The binder covered a patch of β-strands and adjoining loops on Gar1, a component of the H/ACA RNA-protein complex, from Methanococcaceae. This surface combines aromatic side chains and a proline-containing loop with neighbouring polar and charged groups. All structures and binding outcomes described here were computed, not measured.

Target sequence: MGVIILKKVKLLHRTPKGKLIGITSVQPQINSFVFFKDGKKKIGKIYDIFGPANKPYVKIIPLNDSTAESALKSQEAYISNEDKKRRNKRDSGKRFGKK

Starting design, an 83-residue minibinder: SLKIIYKDPNIIINVLRYAGVIKRAFKREGYDLEKLEVLRDPNAPPGEDRYIARLYESPNTYIEMPEEEFWPYIVEYLRKYDQ

Predicted structure:
Amino acid sequence: MGVIILKKVKLLHRTPKGKLIGITSVQPQINSFVFFKDGKKKIGKIYDIFGPANKPYVKIIPLNDSTAESALKSQEAYISNEDKKRRNKRDSGKRFGKK
Amino acid sequence: SLKIIYKDPNIIINVLRYAGVIKRAFKREGYDLEKLEVLRDPNAPPGEDRYIARLYESPNTYIEMPEEEFWPYIVEYLRKYDQ
């Protein structure tokens, strides 16, 4: 495997529709994966980004409620730079990167 | 609906995705916002990146708060009311 550079996300709470809200120091890509501390187990995907560019908030779609609650208990999540290269094709075929 | 002006192009992109959320959040407090500006704090010491959120109800009527206070309010709104 290649080198994985992880950026920390502090998890704050869930929204009524079950998404996680966190704050970080970088702007991740929409649909990139979010991980637990080990950088292997997935928490979910970046759904949206808002707020200050140098300390943005993120909205995360978790894999399921159990995973979301586990992540919230630790208050930590991690973003992998590998997703910025679009190594994993999404189900919707978004590897082309066009809007 | 809400016009958003960030004085940093990267910030403007992020805020445009939340225009509706911001407008609804402040509508619940009795404000009918038409524009949000996020601008550099003119009183910030040299080398400090501090920003002000300026919330307009009309071209000449606005309130201000530090950006650091603005976004937590939006986050709390999302905790309670995110559709």

In the starting model, the binder's first helix presented Arg17 and Tyr18 to target Asp48. Its second helix laid Trp71, Val75 and Leu78 across target Phe50, and its tail reached target Thr15, Lys17 and Lys59. Each trial made replacements in the best design so far, called the template. Replaced residues always belong to the binder.

## Trial 1: Positions 11, 17 and 71

Ile11→Trp, Arg17→His and Trp71→Leu were made together. Ile11 had grazed target Ala53, Arg17 had formed a salt bridge with target Asp48, and Trp71 had covered target Phe50, Gly51, Pro52 and Tyr57.

Predicted affinity decreased sharply, and the starting design remained the template. The variant could not be placed reliably on the target. Leucine lacks tryptophan's broad ring, and histidine is shorter than arginine and mostly uncharged, so either might have cost contacts, but the effects were not separated.

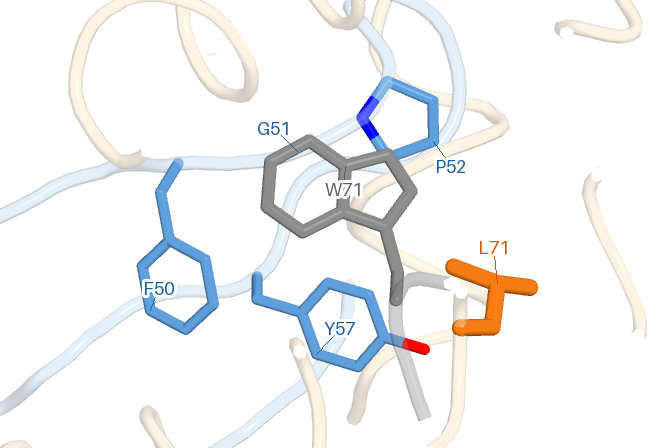
Trp71→Leu, with the variant laid onto the template's pose, showing the old side chain in gray, the new in orange, and target Phe50, Gly51, Pro52 and Tyr57 in blue. Only one of the repeated predictions is pictured each time, with dashes for its possible hydrogen bonds; the text counts only contacts that most of the models share.

## Trial 2: Position 78

Leu78→Ala shortened a second-helix side chain that had rested against target Phe50.

The variant was predicted to bind more weakly and was dropped. No dependable bound arrangement emerged. Alanine suits a helix, so the likelier problem was lost hydrophobic cover over the target's ring.

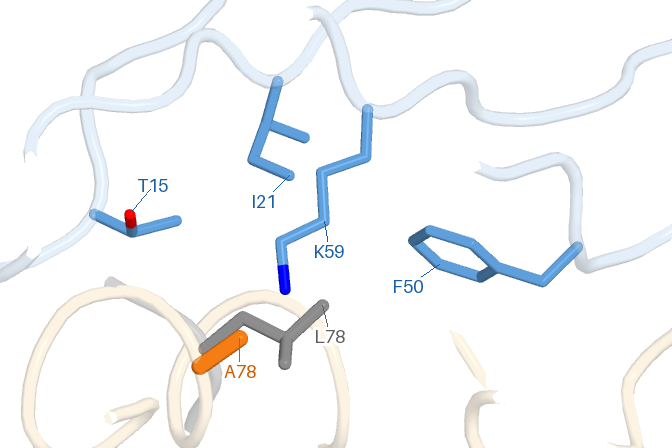
Leu78→Ala beside target Thr15, Ile21, Phe50 and Lys59.

## Trial 3: Positions 12, 67 and 83

This trial combined Ile12→Val, Glu67→Leu and Gln83→Asp. Ile12, in the loop before the first helix, had made no consistent contact. Glu67 had leaned on target Pro52, and Gln83 had made a backbone hydrogen bond to target Lys17.

Predicted affinity increased, and all three replacements entered the template. The new residues touched little: Val12 brushed target Gly51 and Ala53, Asp83 brushed target Lys17, and Leu67 had no regular partner. However, binder Ile11 and Ile13 gained backbone-to-backbone hydrogen bonds with target Ala53 and Gly51, respectively, and Ile13 also met target Gln27. Better seating of this loop may explain the gain, though no single replacement can be credited.

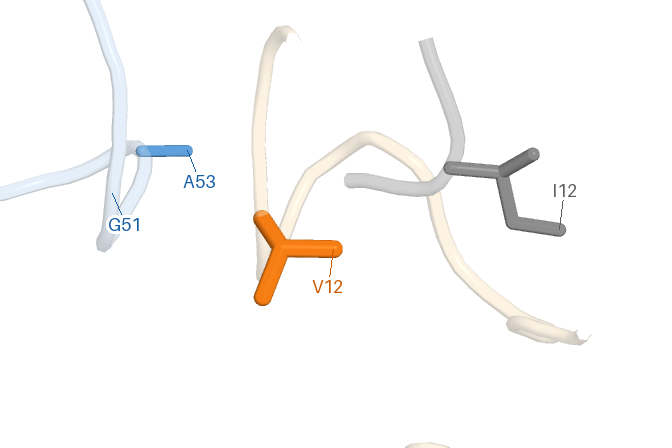
Ile12→Val near target Gly51 and Ala53, with the old binder laid onto the new pose.

## Trial 4: Position 55

Leu55→Gly removed a side chain from the binder's third strand, where it had made no sustained contact with the target.

Predicted affinity was essentially unchanged, and the template kept leucine. Glycine also stayed clear of the target, consistent with a position outside the interface.

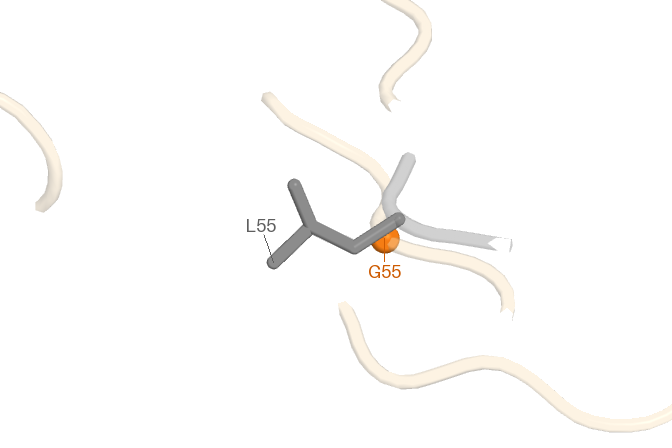
Leu55→Gly, with no target residue close enough to draw.

## Trial 5: Position 18

Tyr18→Phe deleted the hydroxyl of a first-helix residue that had hydrogen-bonded to target Asp48 and packed against target Asp48 and Phe50.

The variant scored below the template and was set aside. Phenylalanine preserved the packing but not the hydrogen bond, and binder Ile11 lost its backbone bond to target Ala53. The hydroxyl therefore appeared useful, probably as a donor to the target's carboxylate.

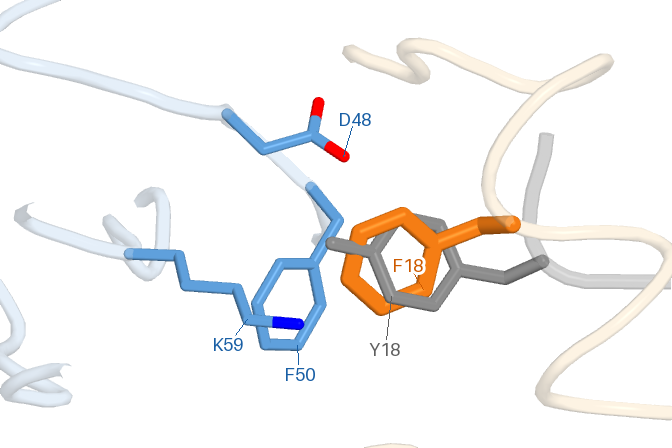
Tyr18→Phe with target Asp48, Phe50 and Lys59.

## Trial 6: Positions 18, 81 and 82

Tyr18→Phe was joined by Tyr81→Ala and Asp82→His. Tyr18 had engaged target Asp48 and Phe50, while Tyr81 had skimmed target Pro16. Asp82 had lain against target Thr15 and Pro16, hydrogen-bonding to the threonine and forming a salt bridge with target Lys59.

This combination was predicted to bind far more weakly and was discarded. Phe18 retained only target Phe50, Ala81 and His82 merely grazed target Pro16, and binder Ile13 and Asn14 lost their packing on target Phe50. Removing polar links from both helix and tail may have loosened the wider interface.

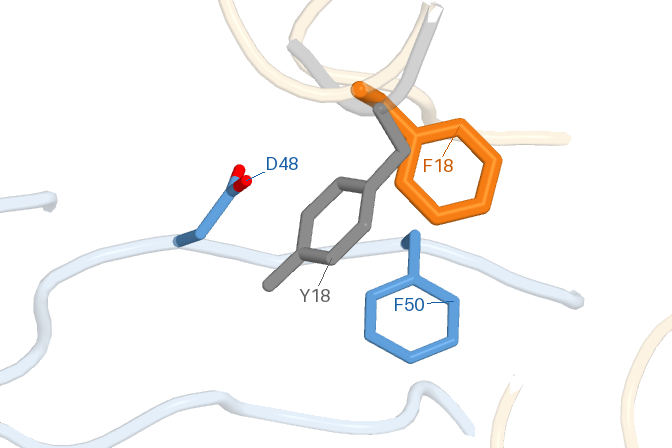
Tyr18→Phe near target Asp48 and Phe50, with the old binder laid onto the new pose.

## Trial 7: Positions 72, 74 and 83

Pro72→Ala and Ile74→Val altered the second helix, while Asp83→Gln restored the original last residue. Pro72 had lightly touched target Tyr57, Ile74 had lacked a consistent partner, and Asp83 had brushed target Lys17.

The variant was predicted to bind more tightly and became the template. Gln83 packed against target Lys17 and binder Leu67 now met target Pro52, while contacts at positions 72 and 74 were unchanged. Alanine may have steadied the helix by supplying the backbone NH that proline lacks, and glutamine reaches farther than aspartate, but neither effect was isolated.

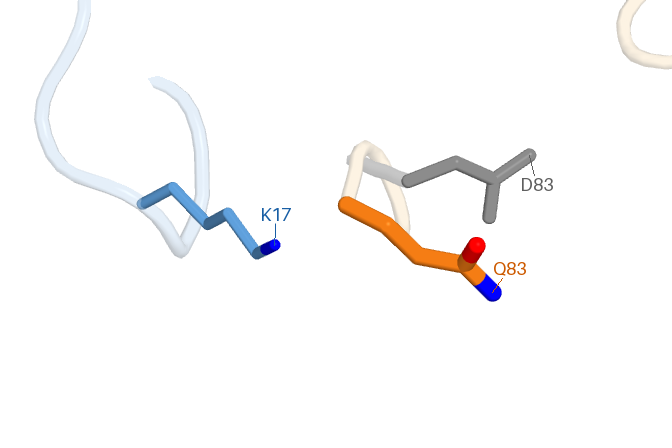
Asp83→Gln beside target Lys17.

## Trial 8: Position 83

Gln83→Tyr put an aromatic ring at the binder's end, where glutamine had lain against target Lys17.

Predicted affinity decreased, so glutamine stayed. Tyrosine found no lasting contact, and binder Leu67 lost touch with target Pro52. A flexible amide may fit alongside the lysine more readily than a rigid ring.

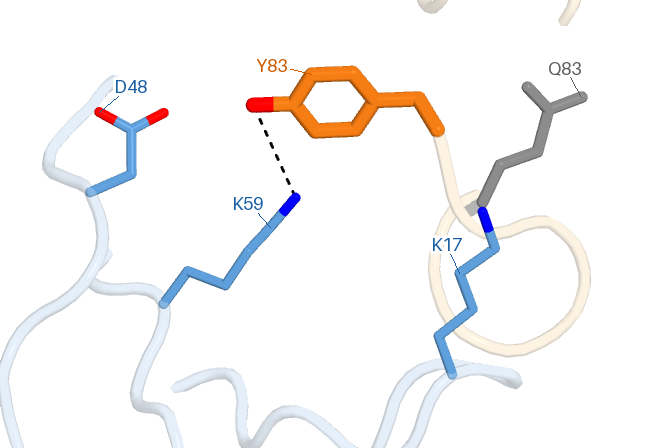
Gln83→Tyr with target Lys17, Asp48 and Lys59.

## Trial 9: Positions 67, 78 and 82

The replacements were Leu67→Phe, Leu78→Lys and Asp82→Glu. Leu67 had contacted target Pro52, Leu78 had covered target Phe50, and Asp82 had touched target Thr15 while pairing with target Lys59.

The variant scored far below the template and was not kept. Its position on the target was uncertain. A charged lysine at a hydrophobic contact is a plausible cause, in keeping with the alanine result at position 78, although the bulkier ring or longer acid could have contributed.

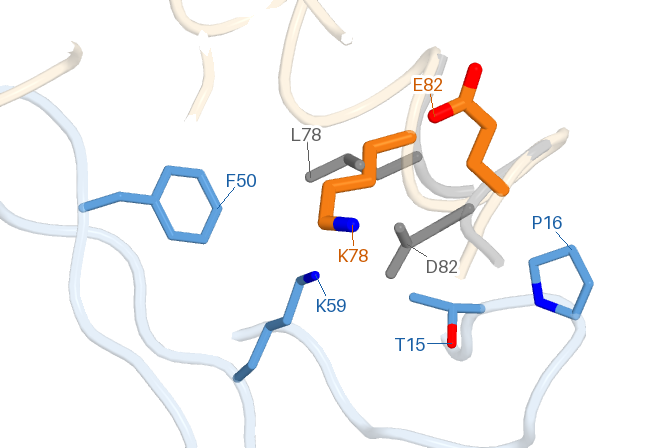
Leu78→Lys and Asp82→Glu near target Thr15, Pro16, Phe50 and Lys59, with the variant laid onto the template's pose.

## Trial 10: Position 28

Arg28→Glu reversed a charge on the first helix, at a residue with no regular target contact.

Predicted affinity increased, and the replacement was carried forward. Glu28 likewise stayed off the target. Elsewhere, binder Asp82 gained a hydrogen bond to target Thr15, while binder Leu67 and Val75 lost packing on target Pro52 and His13, respectively. These shifts do not clearly explain the gain. A more negative binder might suit this lysine-rich target, but that is conjecture.

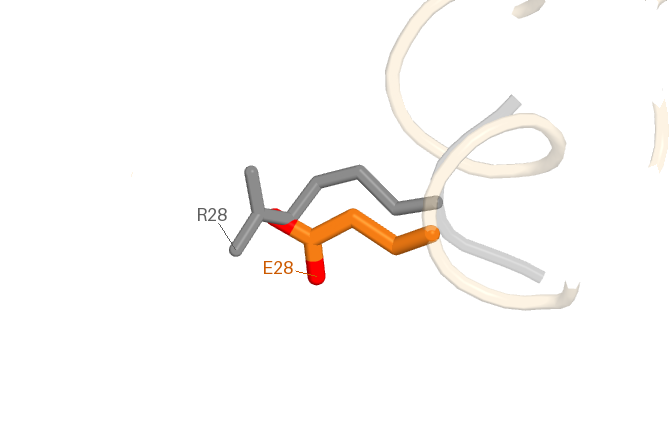
Arg28→Glu, with no target residue near enough to show.

## Trial 11: Position 13

Ile13→Gln made a loop residue polar. Isoleucine had nestled against target Gln27, Ile49 and Phe50, with its backbone hydrogen-bonded to that of target Gly51.

The variant was predicted to bind much more weakly, leaving the template unchanged. No trustworthy bound structure was obtained. Glutamine has the same backbone groups, so the loss suggests that the branched hydrophobic side chain helped hold the loop in place.

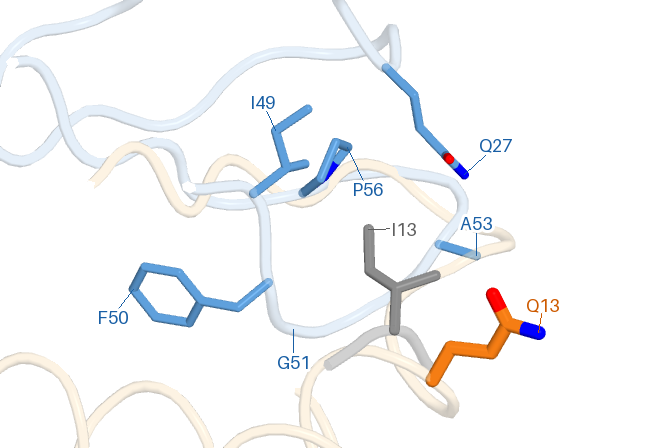
Ile13→Gln among target Gln27, Ile49, Phe50 and Gly51, with the variant laid onto the template's pose.

## Trial 12: Position 18

Tyr18→Leu substituted an aliphatic side chain for the tyrosine that had hydrogen-bonded to target Asp48 and lain against both it and target Phe50.

Predicted affinity decreased greatly, and tyrosine was retained. Leucine still touched target Phe50 but lost both interactions with the aspartate. New packing by binder Ile13 on target Ala53 and binder Val75 on target His13 did not compensate. Hydrophobicity alone seemed insufficient here.

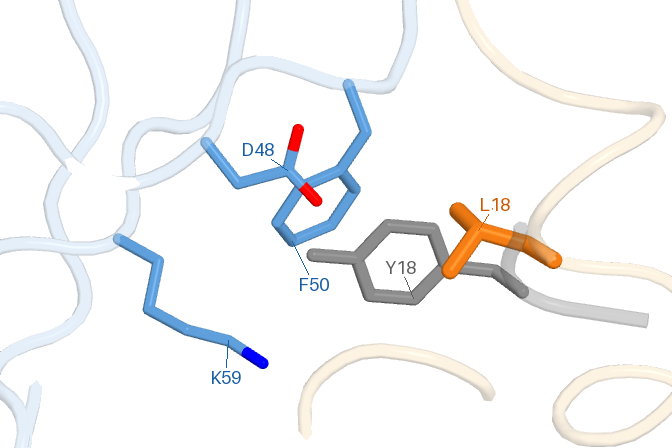
Tyr18→Leu beside target Asp48, Phe50 and Lys59.

## Trial 13: Position 18

Tyr18→Ala trimmed the side chain that had spanned target Asp48 and Phe50 to a methyl group.

The design scored far below the template and was dropped. It had no reliable placement on the target, presumably because alanine could supply neither the ring's packing nor the hydroxyl's hydrogen bond.

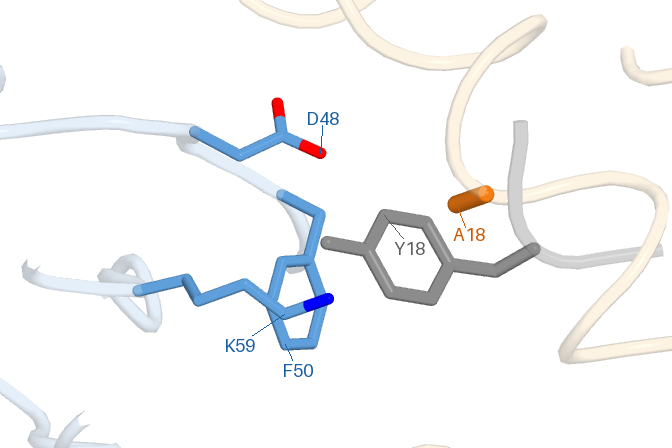
Tyr18→Ala with target Asp48, Phe50 and Lys59.

## Trial 14: Position 18

Tyr18→His placed a smaller, polar ring where tyrosine had packed against target Asp48 and Phe50 and bonded to the aspartate.

The variant was predicted to bind far more weakly and was not adopted. Histidine kept a hydrogen bond to target Asp48 and contact with target Phe50, but no longer packed against the aspartate. Binder Asp82 gained a salt bridge with target Lys19. Taken with phenylalanine, leucine and alanine, this suggested that the site favored a full-sized aromatic ring and a hydrogen-bond donor together.

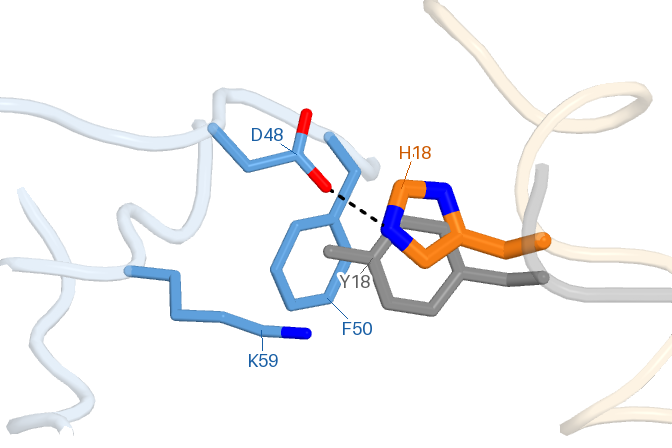
Tyr18→His near target Asp48, Phe50 and Lys59.

## Trial 15: Positions 11, 13 and 17

Ile11→Trp and Ile13→Trp accompanied Arg17→Asn. The isoleucines had made backbone bonds to target Ala53 and Gly51, with Ile13 also contacting target Gln27, Ile49 and Phe50. Arg17 had paired with target Asp48.

A large decrease in predicted affinity left the template as it was. Trp11 preserved its backbone bond, but Trp13 only skimmed target Gly51, and Asn17 had no consistent partner. Tryptophan was perhaps too bulky at position 13, and neutral asparagine could not replace the salt bridge; their shares of the loss are unknown.

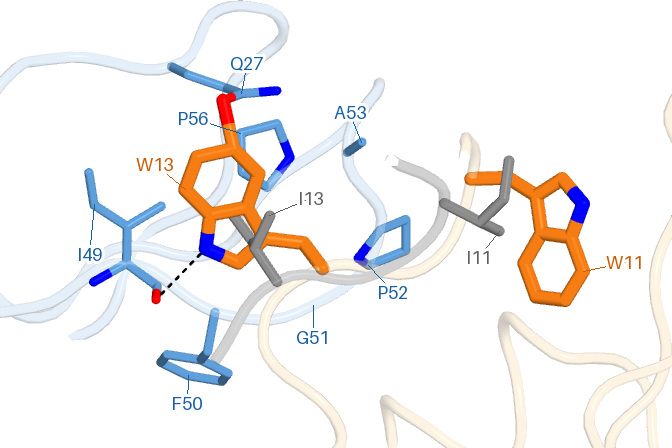
Ile13→Trp and Ile11→Trp with target Gln27, Ile49, Phe50, Gly51 and Ala53.

## Trial 16: Positions 18, 72 and 75

Tyr18→Phe was combined with Ala72→Gly and Val75→Ile. Tyr18 had engaged target Asp48 and Phe50, and Ala72 had grazed target Tyr57. Val75 had rested on target Phe50 and Tyr57, with a backbone hydrogen bond to target His13.

The variant scored far below the template and was discarded. Ile75 kept valine's interactions and added packing on target His13 and Ile21, while Gly72 still grazed target Tyr57. Phe18 lacked the bond to target Asp48. That loss and glycine's tendency to loosen helices may have outweighed the added packing, whose own value remained untested.

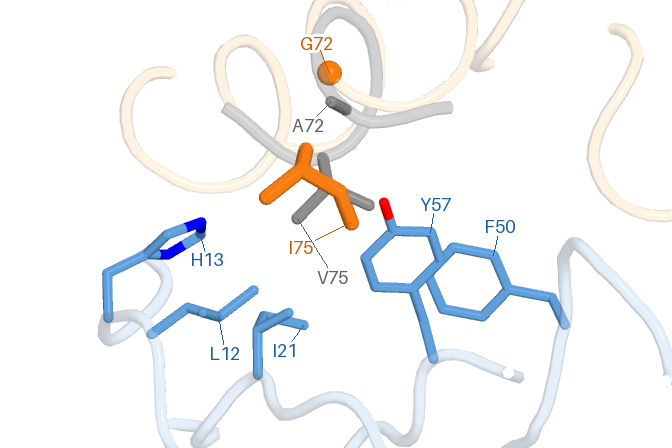
Val75→Ile and Ala72→Gly beside target Leu12, His13, Ile21, Phe50 and Tyr57.

## Trial 17: Positions 18, 71 and 72

This trial introduced Tyr18→Leu, Trp71→Tyr and Ala72→Gln. Tyr18 had bridged target Asp48 and Phe50, Trp71 had covered target Phe50, Gly51, Pro52 and Tyr57, and Ala72 had just reached target Tyr57.

Predicted affinity decreased steeply, and nothing was carried forward. Tyr71 and Gln72 kept their predecessors' partners, but Leu18 lost target Asp48 and binder Asn14 lost target Phe50. Tyr18→Leu alone had already caused a large predicted loss, so the result says little about tyrosine at position 71.

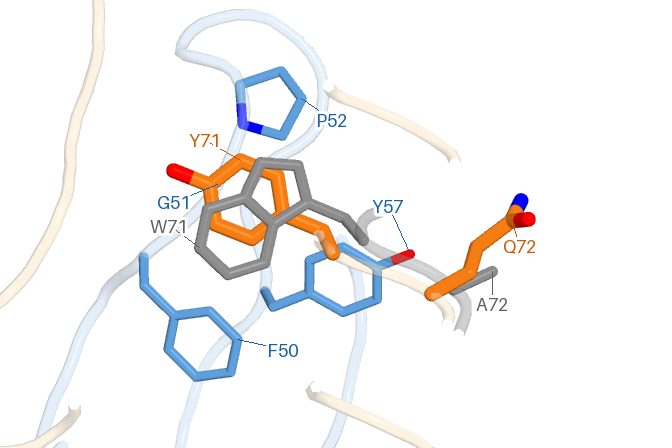
Trp71→Tyr and Ala72→Gln with target Phe50, Gly51, Pro52 and Tyr57.

## Trial 18: Positions 12, 17 and 81

Val12→Leu, Arg17→Glu and Tyr81→Leu came together. Val12 had brushed target Gly51, Pro52 and Ala53, and Tyr81 had skimmed target Pro16. Arg17 had packed against target Asp48 and formed a salt bridge with it.

The variant was predicted to bind much more weakly and was set aside. Both leucines kept the same glancing contacts, whereas Glu17 put a negative charge near target Asp48. Turning attraction into repulsion is the likeliest explanation, though it was not tested alone.

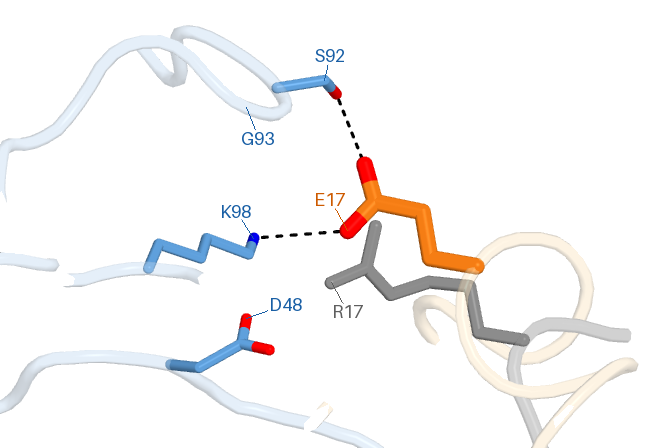
Arg17→Glu with target Asp48, Ser92, Gly93 and Lys98.

## Trial 19: Positions 14, 17 and 78

The replacements were Asn14→Pro, Arg17→Lys and Leu78→Pro. Asn14 had hydrogen-bonded to target Asp48 and the backbone of target Ile49. Both Asn14 and Leu78 had touched target Phe50, and Arg17 had paired with target Asp48.

The design scored far below the template and was not kept. The binder sat differently, with none of the new residues in sustained contact. Proline cannot donate asparagine's hydrogen bonds and may have distorted the second helix, so lysine's suitability could not be judged.

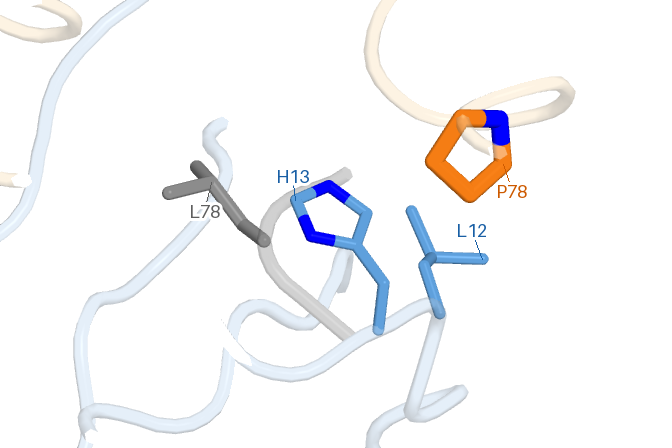
Leu78→Pro near target Leu12 and His13, with the old binder laid onto the new pose.

## What the predictions favor

The best design came from trial 10 and was predicted to bind far more tightly than the start, with a confidently modelled interface. It carried Ile12→Val, Arg28→Glu, Glu67→Leu, Pro72→Ala and Ile74→Val.

Final sequence: SLKIIYKDPNIVINVLRYAGVIKRAFKEEGYDLEKLEVLRDPNAPPGEDRYIARLYESPNTYIEMPLEEFWAYVVEYLRKYDQ

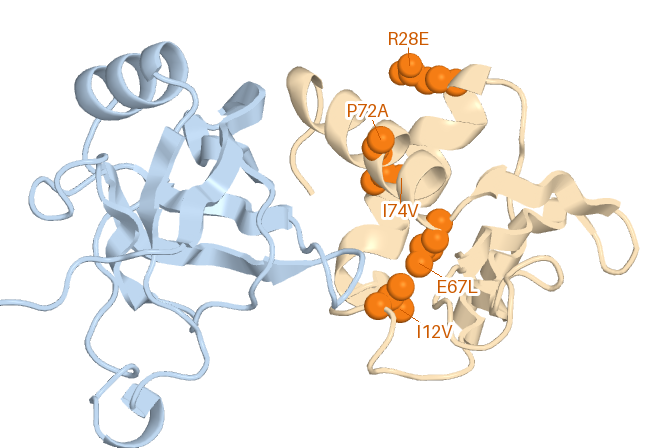
The final complex, with the target in pale blue, the binder in pale orange and side chains that differ from the start as orange spheres.

None of the retained replacements was a main contact in the final model, so their combined benefit was probably indirect, through loop seating, helix stability or overall charge.

The predictions favor a binder that surrounds target Phe50 with hydrophobic side chains: a branched Ile13, a broad aromatic Trp71, and aliphatic Val75 and Leu78. Beside target Asp48, they favor a hydrogen-bonding Asn14, a positive Arg17 and a Tyr18 with both ring and hydroxyl. Single replacements support binder Ile13, Tyr18 and Leu78 directly; the rest depends on contacts and combined trials. At the edges, the favored arrangement pairs the binder backbone at positions 11 and 13 with target Ala53 and Gly51, rests binder Arg79 on target His13, and bonds binder Asp82 to target Thr15.

The predictions argue against shrinking binder Leu78, making position 13 polar, exchanging Tyr18 or ending the chain with tyrosine. Less directly, they also disfavor extra bulk at position 13, negative charge facing target Asp48, lysine at position 78, and proline at positions 14 and 78.